# Antibody variants against a DUF722 domain-containing protein

Target, a DUF722 domain-containing protein: MYELSNRDLDGIDIELGRYRTIANKIYLRRQELIHNKKHGNETYIRSQGKKVSSPTEDTIIRIEEDLTLRYLEGFKLIVDTLMENLIDTDLVIFKMRFLEAGVTWEDVAEKLSKSTRYINSRRKVIAKRFIELKGY

Starting antibody Fv, numbered sequentially along each chain: VH: QVQLVQSGAEVKKPGASVKVSCKASGYNILVYAIHWVRQAPGQGLEWMGYIYPIGGATKYNEKFRGKATMTSDTSASTAYMELSSLRSDDTAVYYCARLDFYRRPRFYWGQGTTVTVSS VL: DIVMTQSPSTLSASVGDRVTITCKASQDILVNLAWYQQKPGKAPKLLISDASKLLSGVPSRFSGSGSGTEFTLTISSLQPDDFATYFCQQYYNTPWTFGQGTKLEIK

Modelled complex:
Amino acid sequence: MYELSNRDLDGIDIELGRYRTIANKIYLRRQELIHNKKHGNETYIRSQGKKVSSPTEDTIIRIEEDLTLRYLEGFKLIVDTLMENLIDTDLVIFKMRFLEAGVTWEDVAEKLSKSTRYINSRRKVIAKRFIELKGY
Amino acid sequence: QVQLVQSGAEVKKPGASVKVSCKASGYNILVYAIHWVRQAPGQGLEWMGYIYPIGGATKYNEKFRGKATMTSDTSASTAYMELSSLRSDDTAVYYCARLDFYRRPRFYWGQGTTVTVSS
Amino acid sequence: DIVMTQSPSTLSASVGDRVTITCKASQDILVNLAWYQQKPGKAPKLLISDASKLLSGVPSRFSGSGSGTEFTLTISSLQPDDFATYFCQQYYNTPWTFGQGTKLEIK
């Protein structure tokens, strides 16, 4: 069995830490697409005709086709799914560590009256679940 | 259906204590914090803190540290908040709530418990 | 503590009016802001989370916008049922804090 290194776990912590701000990033990206700030003068032409889309239709297509927004929403979906699959203590550990600012793994251990060794074992379980969900 | 049902209204004299209960149903109380929020007459809402029943983990608003004590009984699916050394300015409606902003916003409030402190 | 300041404190409006309530945070709270409606004798009812996400079952005449430090709640066409007090709440950092409330009087 392949074990996650401490460097792997630190990288996963950084990635999961992005979840606190993900709703803001999604909101700001949608505003950029609505206001057309990062895209030039683009016209979408459908294959069955050369009709120039209306402004409302162009905005909908820009949002649906944006790779950055798809990535952000995909990441949020993965972490939301992770949280739905975590049970009992693991879900509480995740919420304390990643949804509150400035909470360390040592803080979680103290708050739950658990050893740091116990919390580290759960950290690894959470990290493996996240990697498994990302695999698609 | 998620429900939070609180104990009934209380009238207390200054110096007494009161323990408000909040019984949860329709979900596993272990995995969600129960928040306590107060509202003094004609005033806004004040967040008092939360308890995660696992391990009895709590966080208090510093304003209420030493005034409020939050506990839980997981076998009874009930959270408690005790207010000590009551004063007239502790008169308020006290709400318990399950507040989950991140995964899928789900907000469930108890009906409130009126605590009146008068001489 | 993050201070949430609402304006106005009281708002009088007629049925059919468009009304706007503003909430300012004392520091950047990203989009971690909720809007509540509260009627006398009742618990608060959540309308909007993440500054702009309308909850299921809330009428579409309610909308929210903003990020960072300034936020608005808009009711596009005021109905008699909208008489209530409205609160904003930040959930960026503990202690979570509420605005002082805006009493909406329908006239």

None of these antibodies has been made or tested; all structures and binding effects are predictions.

## 1. Light position 31

Problem: Could you check whether V to I at light position 31 gives the target a stronger partner than the starting design?

Solution: Yes, a far stronger predicted partner, which becomes the running best. Both side chains rest against target A23, N24 and Y27, so the extra carbon may simply fit this particular pose better. Elsewhere, heavy V31 gains contact with target V92, and heavy N28 loses its hydrogen bond to target D88.

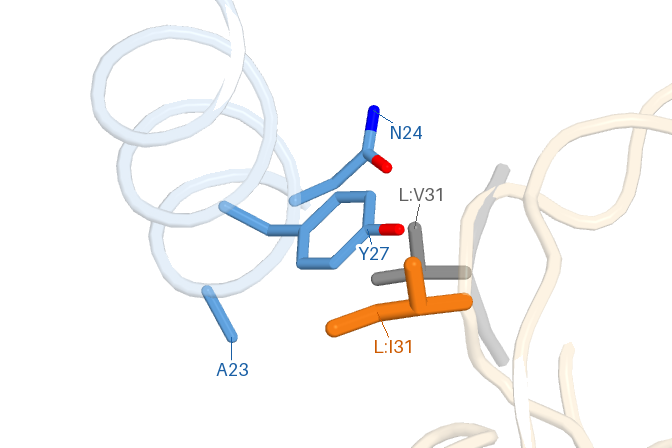
V to I at light position 31, with the old side chain gray, the new one orange, and target A23, N24 and Y27 blue. The close-ups each come from a single predicted structure, whose polar contacts are dashed; the text goes by what most predictions agree on, which may be fewer bonds.

## 2. Light position 30

Problem: Is L to H at light position 30 tolerated without loss of affinity?

Solution: No, predicted affinity falls sharply. Light L30 lies against target T21 and N24, whereas the histidine variant cannot be placed reliably. A polar ring may be a poor substitute for leucine's flexible, nonpolar surface.

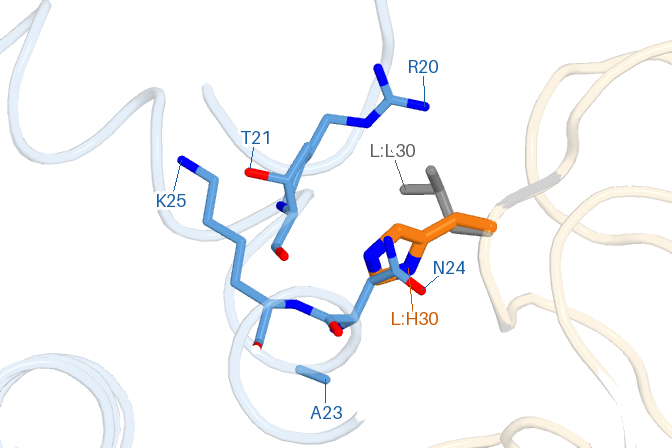
L to H at light position 30, overlaid near target T21 and N24.

## 3. Heavy position 53

Problem: What happens to binding with P to F at heavy position 53?

Solution: It likely goes up, and the mutation joins the running best. Neither residue holds a steady contact with the target, so replacing proline may act through the shape of the loop. Heavy N28 regains its hydrogen bond to target D88, while heavy V31 leaves target V92 and light S67 leaves target Y27.

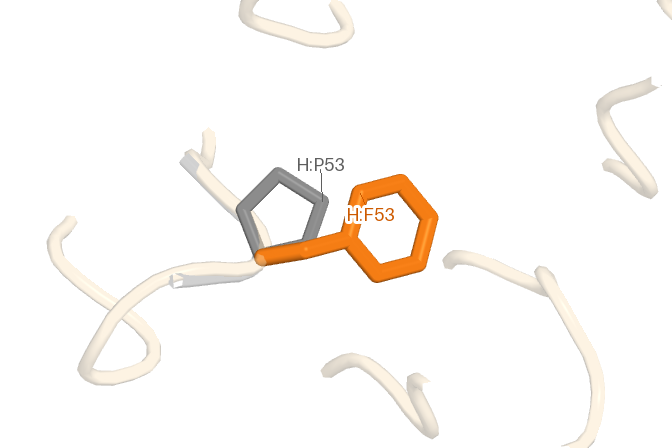
P to F at heavy position 53, with no target residue close enough to draw.

## 4. Heavy position 28

Problem: Is the variant with N to D at heavy position 28 expected to keep, gain or lose binding?

Solution: It is likely to lose a great deal. Heavy N28 hydrogen-bonds to target D88, but aspartate finds no lasting partner. The mutation replaces a hydrogen-bond donor with a negative charge, which the acidic target residue probably repels.

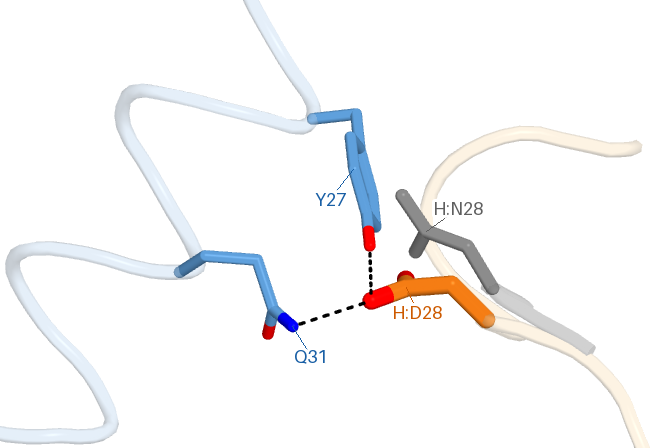
N to D at heavy position 28, overlaid near target Y27 and Q31.

## 5. Heavy position 54 and light position 93

Problem: True or false: I to Y at heavy position 54, with N to V at light position 93, would cost some binding.

Solution: True, and the predicted loss is large. In the running best, heavy I54 sits against target D88, T89 and V92, and light N93 hydrogen-bonds to target R20. The variant has no dependable pose. Tyrosine may be too bulky, and valine's side chain cannot hydrogen-bond, but the two effects cannot be separated.

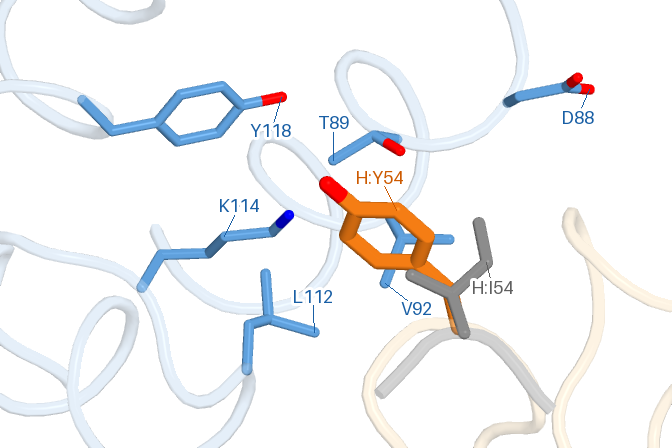
I to Y at heavy position 54, overlaid near target D88, T89 and V92.

## 6. Light position 31

Problem: Does I to V at light position 31 give the target a stronger partner than the running best?

Solution: No, the prediction is a roughly equivalent one, so light I31 stays. Valine covers the same target A23, N24 and Y27. Target Y27 also gains contact with light S67 and a backbone hydrogen bond from light G66, while light K53 nears the like charge of target K76. Isoleucine's earlier advantage seems to depend on context, as heavy F53 is now present.

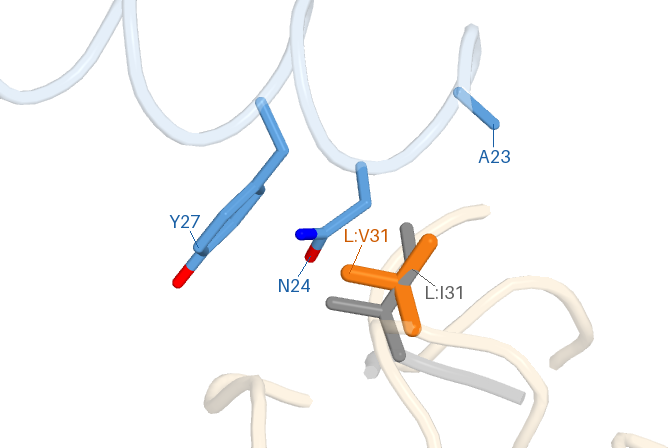
I to V at light position 31, beside target A23, N24 and Y27.

## 7. Heavy position 52

Problem: Is Y to F at heavy position 52 tolerated without loss of affinity?

Solution: No, much of the modelled affinity is lost. Heavy Y52 lies on target V92 and M96, but the pose shifts and phenylalanine meets target T81 instead. Heavy T58 loses its backbone hydrogen bond to target K111, and heavy R103 leaves target M83. The hydroxyl appears important, although the contacts do not show why.

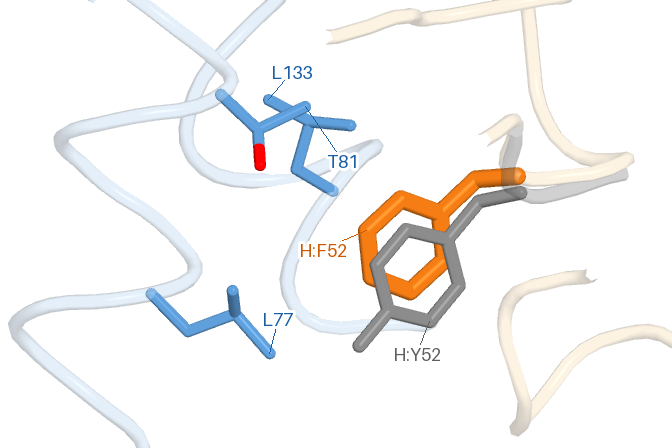
Y to F at heavy position 52, overlaid near target L77, T81 and L133.

## 8. Heavy positions 54 and 58

Problem: What happens to binding with I to H at heavy position 54 and T to F at heavy position 58?

Solution: It likely goes far down. Heavy I54 touches target D88, T89 and V92, and heavy T58 makes a backbone hydrogen bond to target K111; with both replaced, no convincing pose emerges. As in variant 5, a ring at heavy position 54 may fit badly, though the second mutation could be responsible.

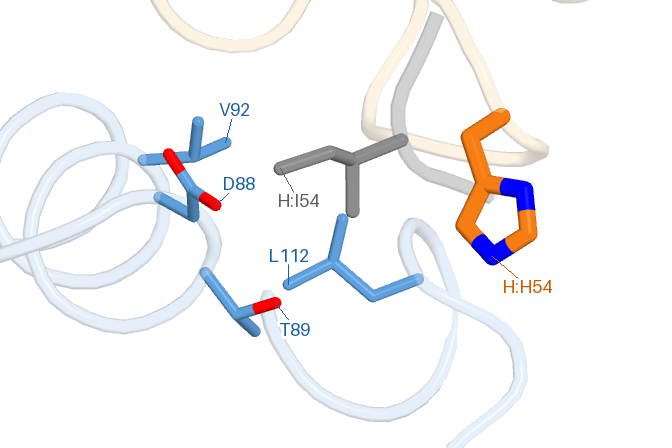
I to H at heavy position 54, overlaid near target D88, T89 and V92.

## 9. Heavy position 107 and light position 32

Problem: Should we expect F to A at heavy position 107, with N to Q at light position 32, to keep, gain or lose binding?

Solution: It is likely to gain binding, and both mutations enter the running best. Heavy position 107 has no stable target contact either way, while the longer light Q32 just reaches target R20 and T21. Heavy Y102 gains contact with target R20, but light N93 loses its hydrogen bond there, and heavy D100 loses a salt bridge to target K95. These mixed changes do not clearly explain the gain or credit either mutation.

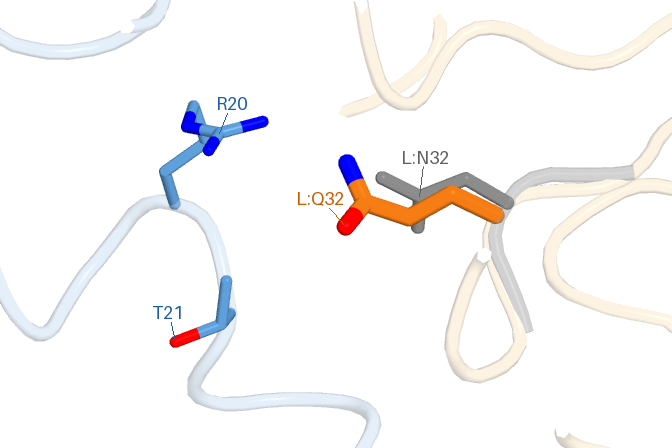
N to Q at light position 32, beside target R20 and T21.

## 10. Heavy positions 28 and 102

Problem: True or false: N to D at heavy position 28, with Y to R at heavy position 102, would weaken binding.

Solution: True, computed binding drops steeply. Heavy N28's hydrogen bond to target D88 disappears, as does heavy Y102's packing against target R20 and L99. Neither replacement finds a steady partner, the pose moves, and heavy Y52 leaves target M96. Aspartate alone is damaging in variant 4, so arginine's share is unknown.

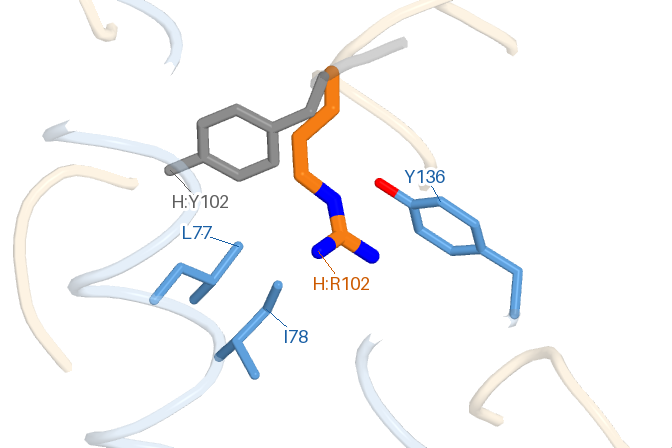
Y to R at heavy position 102, overlaid near target L77, I78 and Y136.

## 11. Light position 93

Problem: Could you check whether N to D at light position 93 makes a stronger partner than the running best?

Solution: No, it is predicted to be about equal and is not kept. Light N93 now only grazes target R20 and A101, and aspartate grazes A101 alone. The added charge forms no salt bridge with the nearby arginine, which may be why little changes.

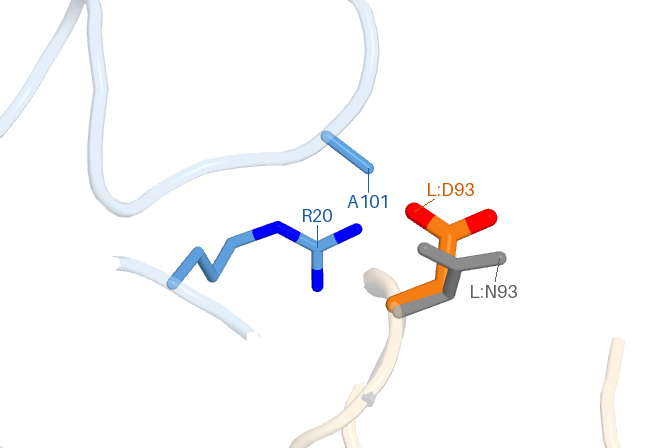
N to D at light position 93, beside target R20 and A101.

## 12. Heavy positions 50 and 102

Problem: Are Y to N at heavy position 50 and Y to I at heavy position 102 tolerated together?

Solution: Yes, predicted affinity is about unchanged, and the running best stands. Heavy position 50 gives up its hydrogen bond and packing with target E100. Heavy I102 keeps tyrosine's contact with target L99 and trades target R20 for Y19. Light Q32 gains a hydrogen bond to the backbone of target R20, while heavy R103 stops packing against target E84. Gains and losses may balance.

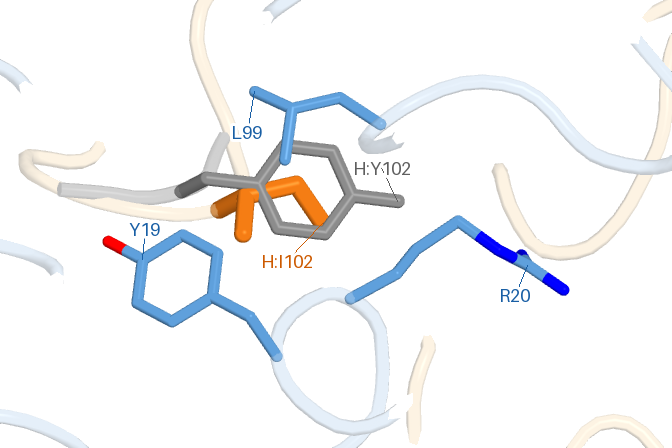
Y to I at heavy position 102, beside target Y19, R20 and L99.

## 13. Heavy position 32 and light position 92

Problem: What happens to binding with Y to Q at heavy position 32 and Y to D at light position 92?

Solution: It likely goes down. Heavy position 32 only brushes target K95 either way. Light D92 keeps the backbone hydrogen bond to target R20 and adds a salt bridge, so the contacts do not explain the loss. Removing two aromatic rings may cost more than the charge pair returns.

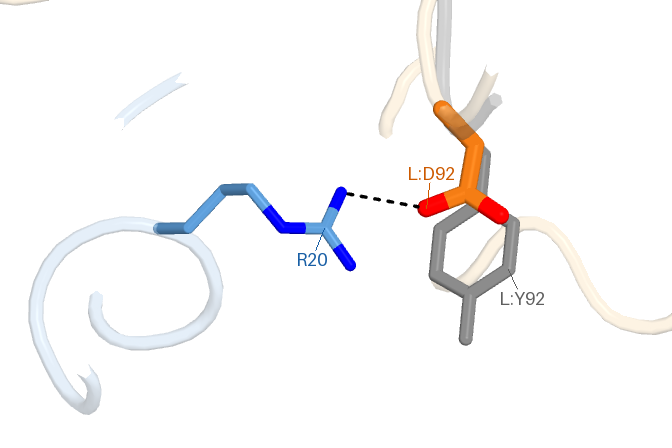
Y to D at light position 92, beside target R20.

## 14. Heavy positions 54 and 104

Problem: Is I to V at heavy position 54, with R to I at heavy position 104, expected to keep, gain or lose binding?

Solution: It is likely to keep it, and neither mutation is adopted. Heavy I54 touches target D88 and T89, whereas valine touches target T89, V92 and L112, suggesting that a compact branched residue suits this patch. Heavy R104's salt bridge to target E84 and heavy Y52's contact with target M96 vanish without evident net cost.

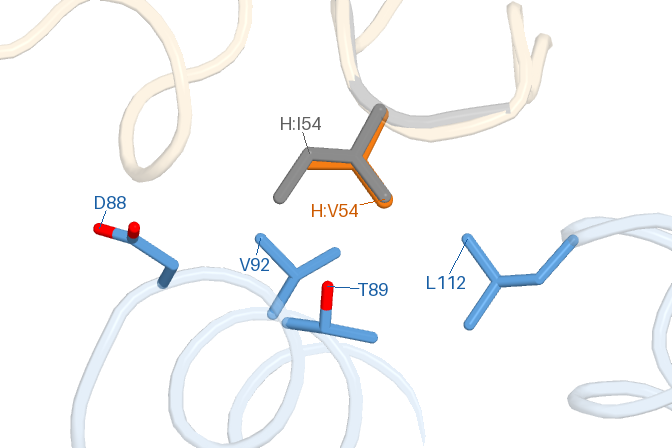
I to V at heavy position 54, beside target D88, T89, V92 and L112.

## 15. Heavy position 30

Problem: True or false: L to K at heavy position 30 would cost some binding.

Solution: False; predicted binding is retained, and the running best is unchanged. Both residues merely skim target D88 and V92. Lysine probably sits too far toward the edge of the interface to benefit from the acid.

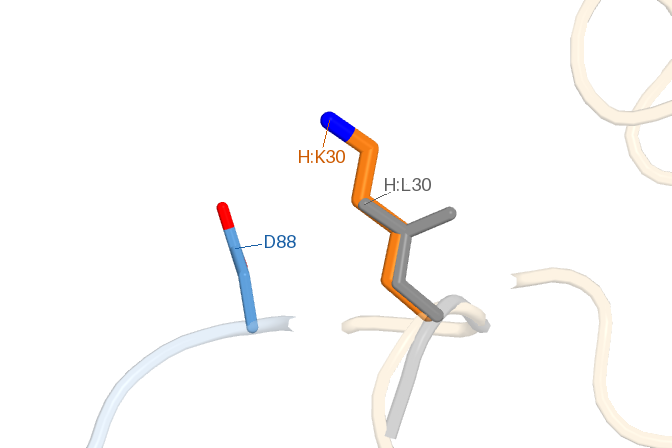
L to K at heavy position 30, beside target D88.

## 16. Heavy position 50

Problem: Does Y to F at heavy position 50 give the target a stronger partner than the running best?

Solution: No, the modelled partner is comparable, so tyrosine stays. Phenylalanine still lies against target E100 but cannot hydrogen-bond to it, and heavy Y52 loses contact with target M96. Together with variant 12, this suggests that the hydrogen bond is dispensable.

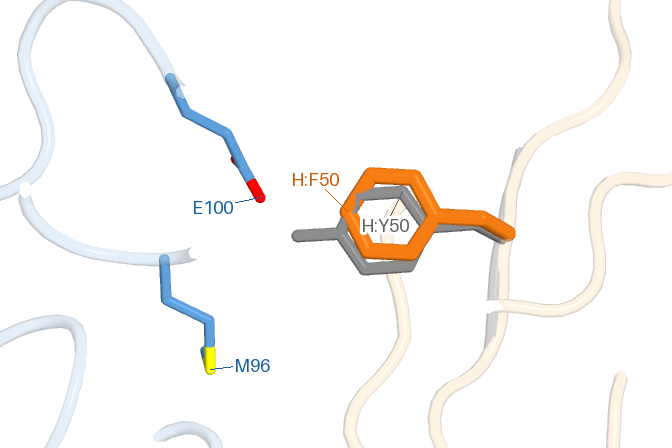
Y to F at heavy position 50, beside target M96 and E100.

## 17. Heavy position 101

Problem: Is F to N at heavy position 101 tolerated without loss of affinity?

Solution: No, a large loss is predicted. Heavy F101 has no persistent target contact, and asparagine scarcely reaches target L91. Neighbouring heavy Y102 loses contact with target R20, hinting that the phenylalanine supports the loop from within.

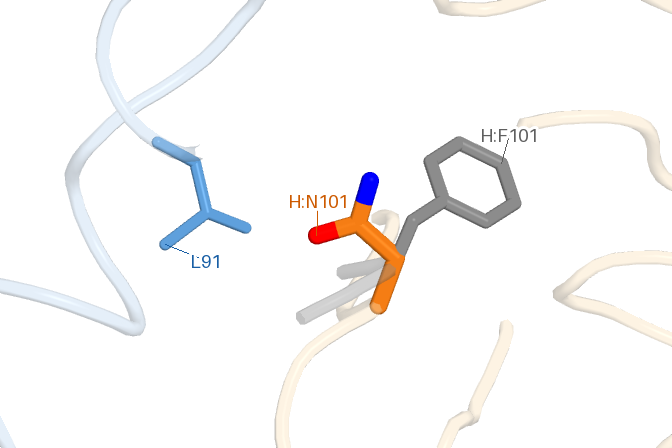
F to N at heavy position 101, overlaid near target L91.

## The overall best and what the target wants

Variant 9 is the overall best, with far better predicted binding than the start and a confidently modelled interface. It carries heavy F53 and A107, and light I31 and Q32.

Its sequence: VH: QVQLVQSGAEVKKPGASVKVSCKASGYNILVYAIHWVRQAPGQGLEWMGYIYFIGGATKYNEKFRGKATMTSDTSASTAYMELSSLRSDDTAVYYCARLDFYRRPRAYWGQGTTVTVSS VL: DIVMTQSPSTLSASVGDRVTITCKASQDILIQLAWYQQKPGKAPKLLISDASKLLSGVPSRFSGSGSGTEFTLTISSLQPDDFATYFCQQYYNTPWTFGQGTKLEIK

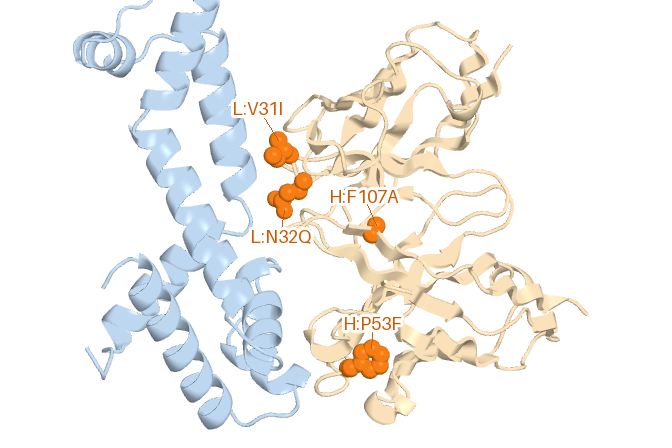
The whole final complex, with the target pale blue, the antibody pale orange, and side chains that differ from the start as orange spheres.

On the heavy chain, the predictions favor a neutral hydrogen-bond donor at position 28 facing target D88, and tyrosine at 52 against target V92 and M96. They also favor a compact branched residue at heavy 54 near target T89, and a side chain with nonpolar surface at heavy 102 against target L99. Phenylalanines at heavy 53 and 101 appear to help indirectly. On the light chain, they favor leucine at 30 and isoleucine or valine at 31, covering the target patch from T21 to Y27.

Heavy positions 30 and 50 and light position 93 look more permissive. The predictions argue against aspartate at heavy 28, phenylalanine at heavy 52, asparagine at heavy 101 and histidine at light 30. Less certainly, because these mutations come in pairs, they disfavor rings at heavy 54 and replacing both tyrosines at heavy 32 and light 92, even when a salt bridge is gained.